Interviewer: The target is a DUF4188 domain-containing protein from Glycomyces.

Target sequence: MAKVRPGRVVVDYGEAVVVFTGGIRINRLWKVGKWVPVLVALRRILRELASDPELGLLDSRFALSGRVVMVVQYWRSGDHLEEYAHSQERLHRGFWKWFNQSVKDNGDVGLWHELYQVPAGAFETSYFNMPPFGLARATKEKEAARTDPDDHGHGHHGHDHHRGAVPDGA

Starting minibinder: MSKSERKLMLAFMKRMYKRLKKTNPEEAERLQQIIERFESSGEDSVEEFFEFLQQAFPQADDDFDSQLEAFMDLLEEFLELLEKA

Predicted structure:
């Protein structure tokens, strides 16, 4: 279980990130023969991505809400995501053909995705009494420095890293 | 719901019951009652089963929480049964 970290955490991450959100809605719950294989396929994809950081996924969160199964993912770049998606289509053509014809086109499952390309610095974060979560987990940020993001300037010279290494006090 | 869909749904519920009985007998007993209602009436119990799922498997803080992983293991086992049929 991830531990709650008391106090305030903010992310200081200097690169662009791509955020993918997507998932399925199980429109006909009794059709377990349709949606179970889809969820298993999703699990296998998530495990593969977790096992190889070179594929470009920084973090993924799987959530269930009623009939909705969704993921929120943070990617190093859109190119990484696109390359991975294409490789999945090539390697697993039979599954995707079955899915399109037997699941999606019949209306048994709804499908959506949204992709957001976020430039470096175009995000704002705050976490209070949270475990590592969201973008903070994706960028592997430690607990925040003692104040706020404005203290990020000490990284320019390297000589002041000692001040930035002070553990977050809450 | 077709006869084959009903059979698959029942098989899914019973497989979940078998796993749950080992780890949480109180929840397994609740599921057994849902299964019995499903056998007698059908579609109303499908919604009841999914409400049970949401309560019996509390939200994981990550995709790999042990309770979520156990649920996904069940789904993989069930998929193997579907492929053999």
């Amino acid at each position: 279980m991830a531990k709650v970290r008391p106090g305030r955490v903010v992310v200081d991450y200097g690169e662009a990130v791509v955020v993918f959100t997507g998932g399925i809605r199980i429109n006909r719950l009794w059709k377990v023969g349709k949606w179970v294989p889809v969820l298993v396929a999703l699990r296998r994809i998530l495990r593969e991505l977790a096992s190889d950081p070179e594929l470009g996924l920084l973090d993924s969160r799987f959530a269930l809400s009623g009939r909705v199964v969704m993921v929120v993912q943070y990617w190093r770049s859109g190119d990484h995501l696109e390359e991975y998606a294409h490789s999945q289509e090539r390697l697993h053509r039979g599954f995707w053909k079955w899915f399109n014809q037997s699941v999606k086109d019949n209306g048994d499952v709804g499908l959506w995705h949204e992709l957001y390309q976020v430039p470096a610095g175009a995000f704002e974060t705050s976490y209070f009494n949270m475990p590592p979560f969201g973008l903070a987990r994706a960028t592997k940020e430690k607990e925040a420095a003692r104040t706020d993001p404005d203290d990020h300037g000490h990284g320019h010279h390297g000589h002041d890293h000692h001040r930035g290494a002070v553990p977050d006090g809450a | 719901m077709s006869k084959s869909e009903r059979k698959l749904m029942l098989a899914f519920m019973k497989r979940m019951y078998k796993r749950l009985k080992k780890t949480n007998p109180e929840e397994a007993e609740r599921l057994q009652q849902i299964i019995e209602r499903f056998e007698s009436s059908g579609e109303d119990s499908v919604e009841e089963f999914f409400e049970f799922l949401q309560q019996a498997f509390p939200q994981a803080d990550d995709d790999f929480d042990s309770q979520l992983e156990a649920f996904m293991d069940l789904l993989e086992e069930f998929l193997e049964l579907l492929e053999k049929a």

Designer: All structures and binding outcomes here are model predictions, and experiments might show something different.

Interviewer: Good or bad for binding: E5M with D62Q?

Designer: Very bad, as predicted. The binder's E5, in helix 1, packs against target W30 and K31, hydrogen-bonding to the first and forming a salt bridge with the second. Loop residue D62 has no steady contact. The variant has no reliable docked structure. Losing the glutamate's polar interactions is a plausible cause, though D62Q could contribute.

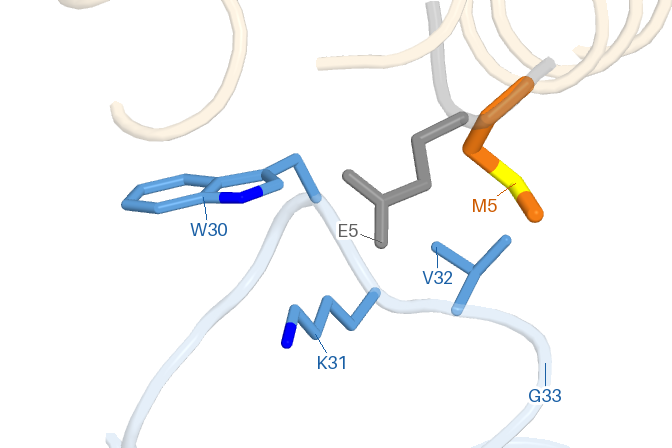
E5M beside target W30, K31, V32 and G33, with the old side chain gray, the new one orange and target residues blue. Each close-up shows one of several predicted models, with close polar atoms joined by dashes; the discussion ignores those that don't recur across predictions.

Interviewer: Do E69D and L81E loosen the binder's hold?

Designer: No, the predicted hold is about the same, and the template stays. In helix 4, E69 pairs with target R43 and R47, while the shorter aspartate reaches only R43. Binder position 81 makes no steady contact either way. A few polar contacts disappear elsewhere, including binder E76's salt bridge to target R44, suggesting that some of these are dispensable.

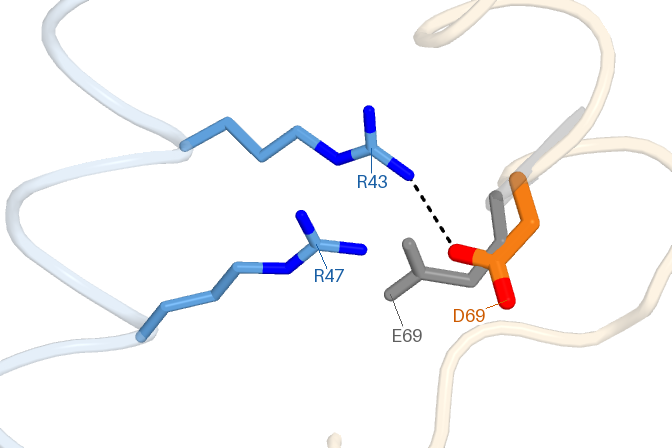
E69D with target R43 and R47.

Interviewer: Describe the consequence of A60Q, D62E and E76W.

Designer: Decline, and the predicted drop is large. The binder's loop residues A60 and D62 have little or no contact, but E76 in helix 4 rests on target V40 and pairs with R43 and R44. Tryptophan puts uncharged bulk beside those arginines. That may be why no convincing complex forms, although the loop mutations cannot be cleared.

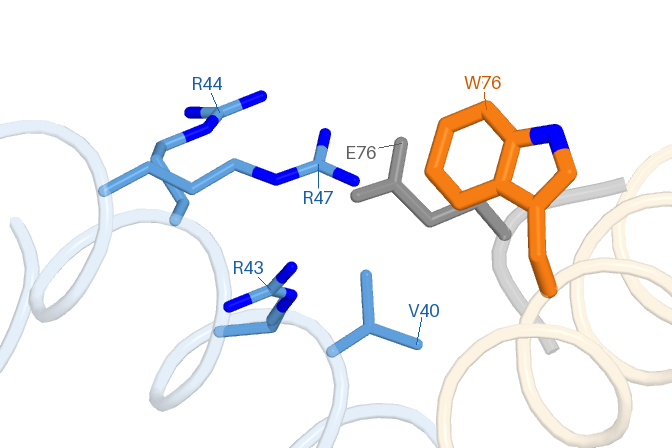
E76W with target V40, R43, R44 and R47.

Interviewer: Following D61Q and D65V, how does the binder compare with the template?

Designer: It is predicted to bind far worse, with no dependable placement on the target. The contacts don't explain this: binder D61 only grazes target R61, and D65 has no steady partner. Removing two negative charges might weaken attraction to this arginine-rich surface or change the loop's shape.

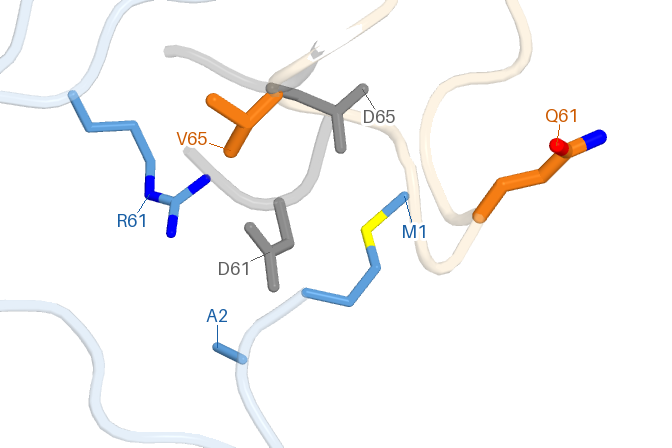
D61Q and D65V near target M1, A2 and R61, with the variant laid onto the earlier design's pose.

Interviewer: Would I regret ordering E5I with E69D?

Designer: Probably, since predicted binding is far worse and the docking becomes uncertain. Binder D69 was tolerated earlier, so suspicion falls on E5I. Isoleucine can supply neither the hydrogen bond to target W30 nor the salt bridge to K31.

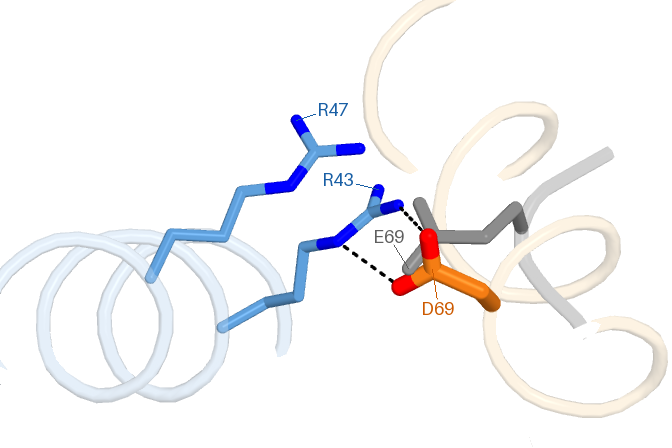
E69D alongside target R43 and R47.

Interviewer: Are D61Q and L75F good or bad for binding?

Designer: Bad, according to the prediction. Binder position 61 still just brushes target R61. In helix 4, L75 sits against target V36 and L39, and phenylalanine additionally reaches W35. Meanwhile binder F12 loses W35, and E76 loses target R44. The ring may crowd its neighbor off the tryptophan, but the lost loop charge could also matter.

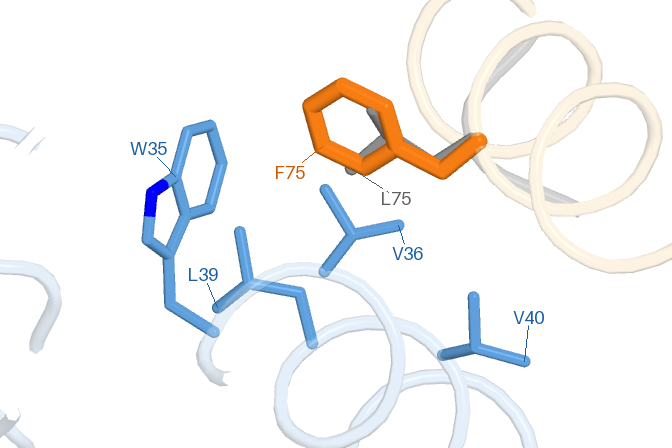
L75F among target W35, V36, L39 and V40.

Interviewer: Does combining E5V with L75F weaken the hold?

Designer: Yes, the predicted hold is greatly reduced, and no trustworthy complex emerges. The previous variant still docked with F75, so I suspect the binder's valine, which gives up the polar bonds to target W30 and K31. Three hydrophobic replacements for E5 now coincide with uncertain docking, though each has a companion mutation.

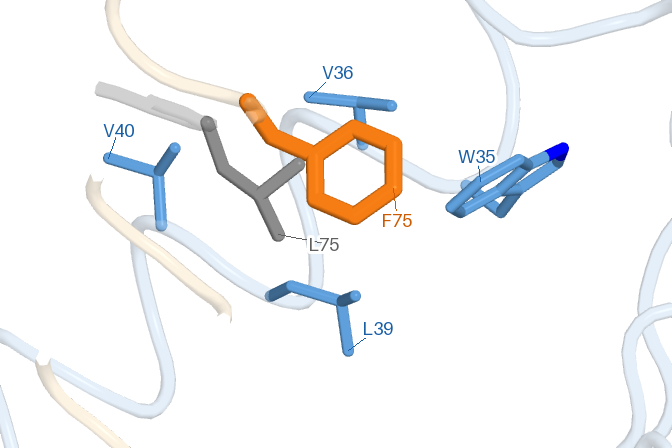
L75F next to target W35, V36, L39 and V40.

Interviewer: What is your verdict on L68I, E69D and M72F?

Designer: Improvement, in the prediction, so this becomes the template. In helix 4, F72 keeps methionine's contacts with target L39 and R43 and adds F62. Just before that helix, I68 retains target F62 and gains L64, while binder F71 now meets L39. D69 keeps target R43 but gives up R47, and binder E76 loses R44. Fuller hydrophobic packing between the target's helix and strand probably explains the gain, though I cannot credit one mutation.

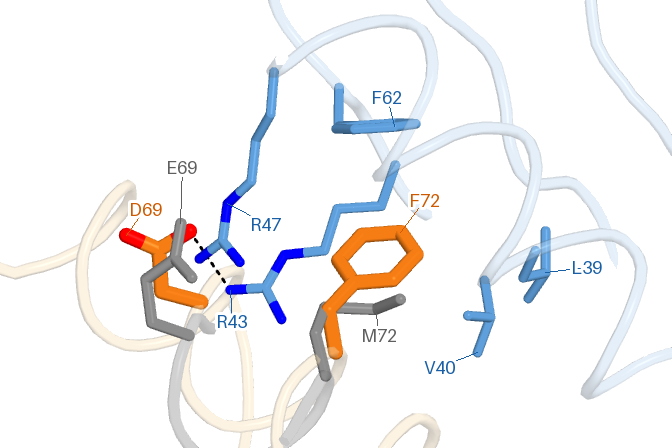
M72F and E69D with target L39, V40, R43, R47 and F62.

Interviewer: After E43D and F64P, how does binding compare with that template?

Designer: It is predicted to be better, and both mutations carry forward. Binder position 43, in helix 3, has no steady contact before or after. In the loop, F64 packs against target R61, whereas proline hardly reaches it. The contacts don't account for the gain. Proline might stiffen the loop in a useful shape, but that is a guess.

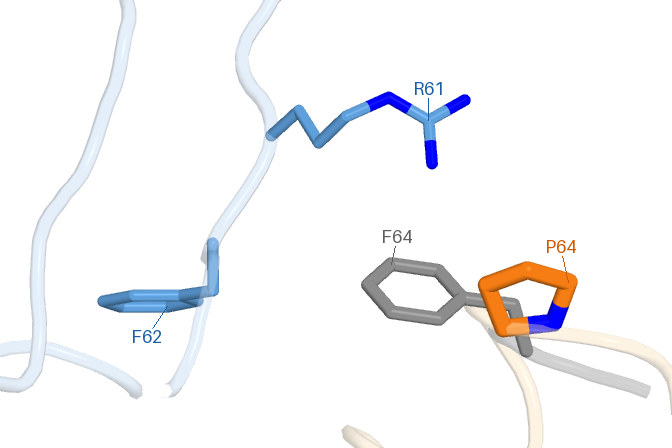
F64P near target R61 and F62.

Interviewer: Is a variant with F12M, F72Y and F78I one I'd regret ordering?

Designer: Probably, as computed binding is much worse. Binder F12 in helix 1 and F78 in helix 4 both lose target V32, keeping only W35 and V36 respectively. Y72 keeps target L39 and R43 but loses F62, perhaps because its hydroxyl suits that greasy site poorly. Binder E5 also leaves target W30. New contacts, including binder L8 on V32 and two salt bridges, apparently don't compensate.

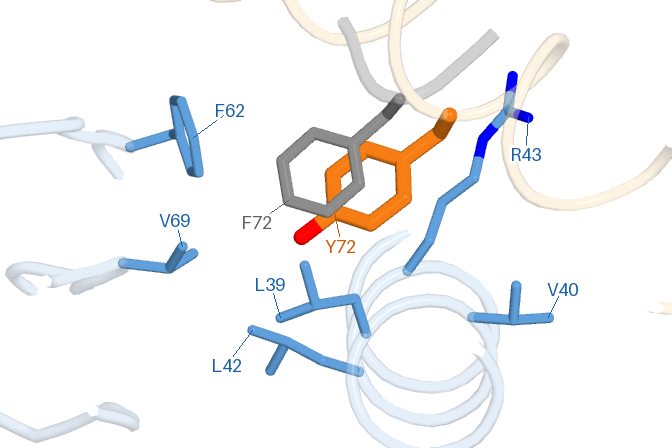
F72Y with target L39, V40, L42, R43, F62 and V69.

Interviewer: Good or bad: E51I, Q54G and L75G?

Designer: Very bad, by the prediction. Binder position 51 has no steady contact either way. Q54, in helix 3, hydrogen-bonds to the backbone of target G66, and L75 covers target W35, V36 and L39. The glycines keep only glancing contacts, and packing is lost at binder E5, F12 and V46 too. Glycine also tends to destabilize helices, so both fit and fold may suffer.

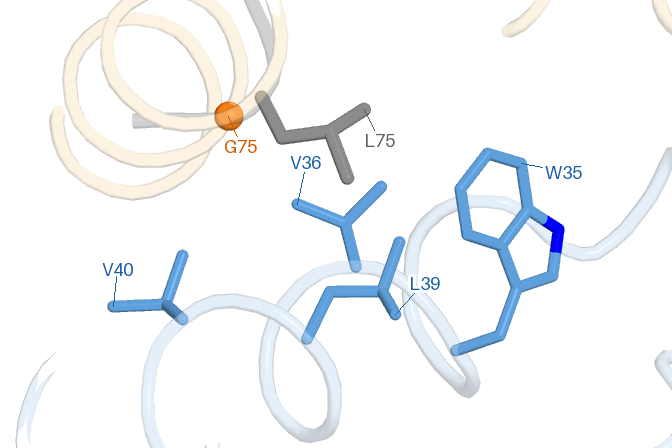
L75G facing target W35, V36, L39 and V40.

Interviewer: Do M1L, E5H and F72I reduce the binder's grip?

Designer: Yes, the predicted grip is far weaker, and no binding arrangement is credible. Binder M1 and E5 both lie against target W30, with E5 hydrogen-bonded to it, while F72 spans target L39, R43 and F62. Isoleucine is probably too short for that span. With two parts of the interface altered, blame is hard to assign.

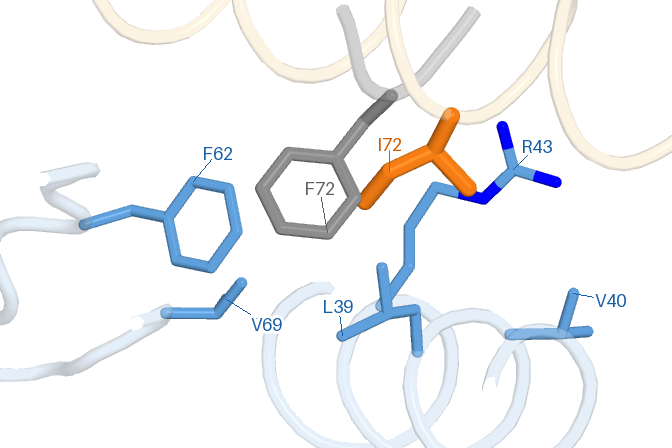
F72I with target L39, V40, R43, F62 and V69.

Interviewer: Can you sum up V46W, D63V and E76A?

Designer: Decline, predicted to be steep, with no secure docking. Binder V46, in helix 3, nestles against target L29 and W30, where tryptophan may be too large. Loop residue D63 touches the target's M1. Binder E76 pairs with target R43 and R47 in this template, which alanine cannot do. Either added bulk or the two lost charges could be responsible.

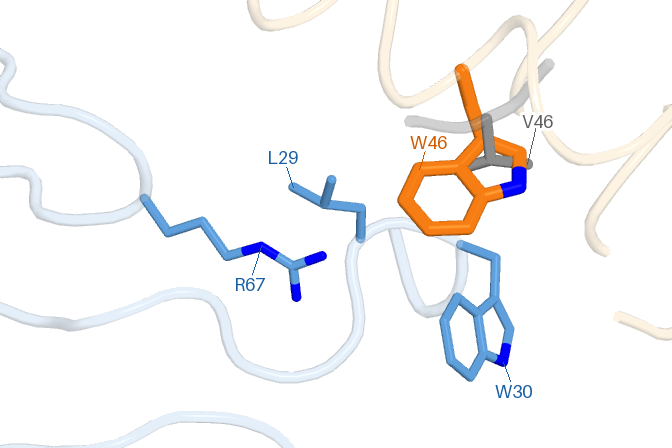
V46W near target L29, W30 and R67.

Interviewer: With M1P and M9Q, how does the binder stand against the template?

Designer: Its predicted binding is far worse. Proline at the binder's tip still touches target W30. M9, in helix 1, packs against target W30 and V32, but glutamine only skims them and L29. Binder E5 also loses its hydrogen bond to W30. A polar amide seems ill suited to this hydrophobic patch, although proline may play a part.

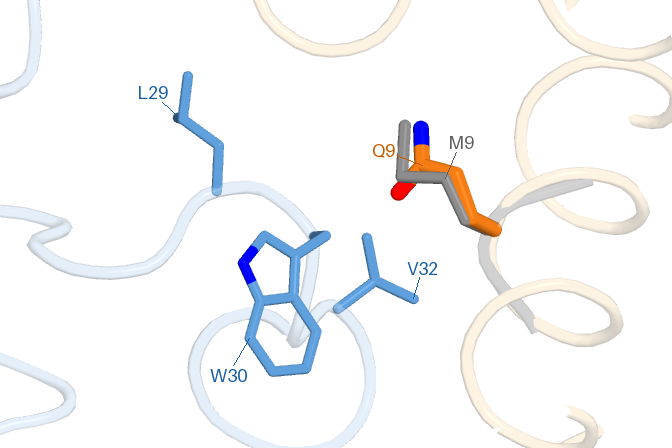
M9Q beside target L29, W30 and V32.

Interviewer: Would I regret ordering F50W with L79Y?

Designer: No, predicted binding improves, and this becomes the template. In helix 3, binder F50 touches only target L29 at this stage. Tryptophan adds I26 and W35, and hydrogen-bonds to the backbone of target G66, something phenylalanine's ring cannot do. In helix 4, Y79 keeps leucine's contacts with target P37 and V40 and extends to R44. Both larger rings appear to fill available space, so either could contribute.

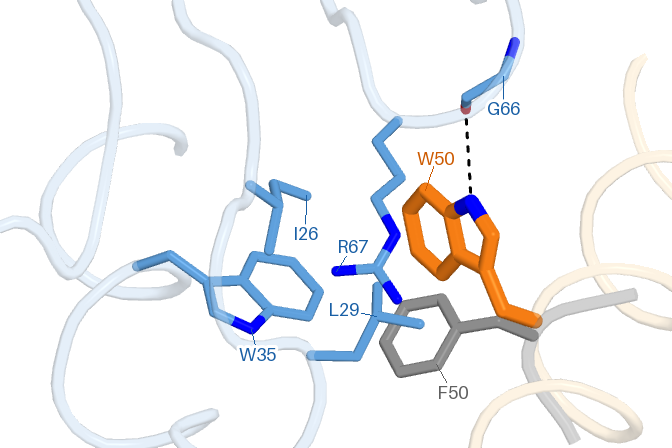
F50W among target I26, L29, W35, G66 and R67.

Interviewer: Are M9L, W50F and Y79V good or bad?

Designer: Very bad, the prediction says. Binder L9 keeps target W30 but loses V32. F50 retains target L29 and W35 but gives up I26 and the G66 hydrogen bond. V79 trades target R44 for V36. Elsewhere, binder V46 loses target L29, and D65 loses its salt bridge to R137. This fits the larger rings being useful, but M9L clouds the comparison.

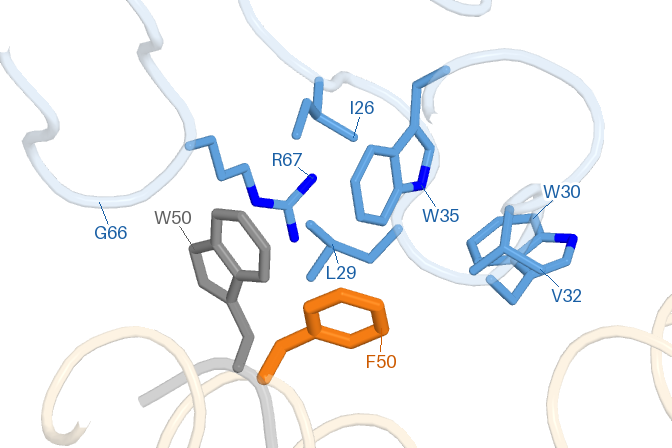
W50F with target I26, L29, W30, V32, W35, G66 and R67.

Interviewer: Do M9L and D65E weaken the hold?

Designer: Yes, the modelled hold is much weaker. In the binder's loop, E65 keeps the salt bridge to target R137 and adds one to R61, while neighboring D63 loses the target's M1. Binder L9 again misses target V32. Every replacement for M9 weakens that contact, suggesting that methionine's flexible, nonpolar reach matters, though none is tested alone. The extra salt bridge does not rescue this variant.

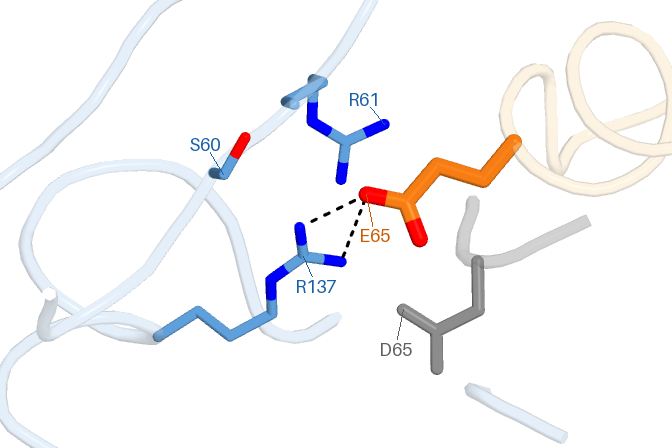
D65E with target S60, R61 and R137, with the old binder laid onto the new pose.

Interviewer: Which design is best overall?

Designer: The template carrying E43D, F50W, F64P, L68I, E69D, M72F and L79Y. It is predicted to bind far better than the start, with a confidently modelled interface.

Final sequence: MSKSERKLMLAFMKRMYKRLKKTNPEEAERLQQIIERFESSGDDSVEEFWEFLQQAFPQADDDPDSQIDAFFDLLEEFYELLEKA

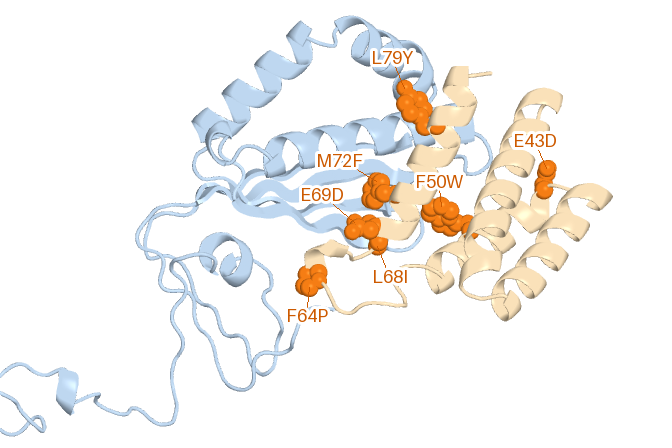
The whole final complex, with the target pale blue, the binder pale orange and side chains that differ from the start as orange spheres.

Interviewer: What does this target want from a binder?

Designer: The predictions favor broad hydrophobic coverage bordered by acidic residues. Around target L29, W30, V32 and W35, they favor binder M1, M9, F12 and a compact V46, with glutamate at position 5 to hydrogen-bond to W30. Binder W50 combines packing with a hydrogen bond to the backbone of target G66, which Q54 also bonds to.

Along the target's helix from V32 to R44, the favored binder residues are F71, F72, L75, F78 and Y79, with I68 and F72 reaching target F62. Binder D69, D73 and E76 surround target R43, while E47 pairs with R67 and D65 with R137. The predictions also favor a binder loop that stays acidic and carries P64.

They disfavor variants that replace binder E5 or M9, neutralize E76 or the loop aspartates, enlarge V46, shrink the aromatic contacts, or put phenylalanine or glycine at position 75. Because the mutations come in groups, the evidence is firmer for these combinations than for any single residue.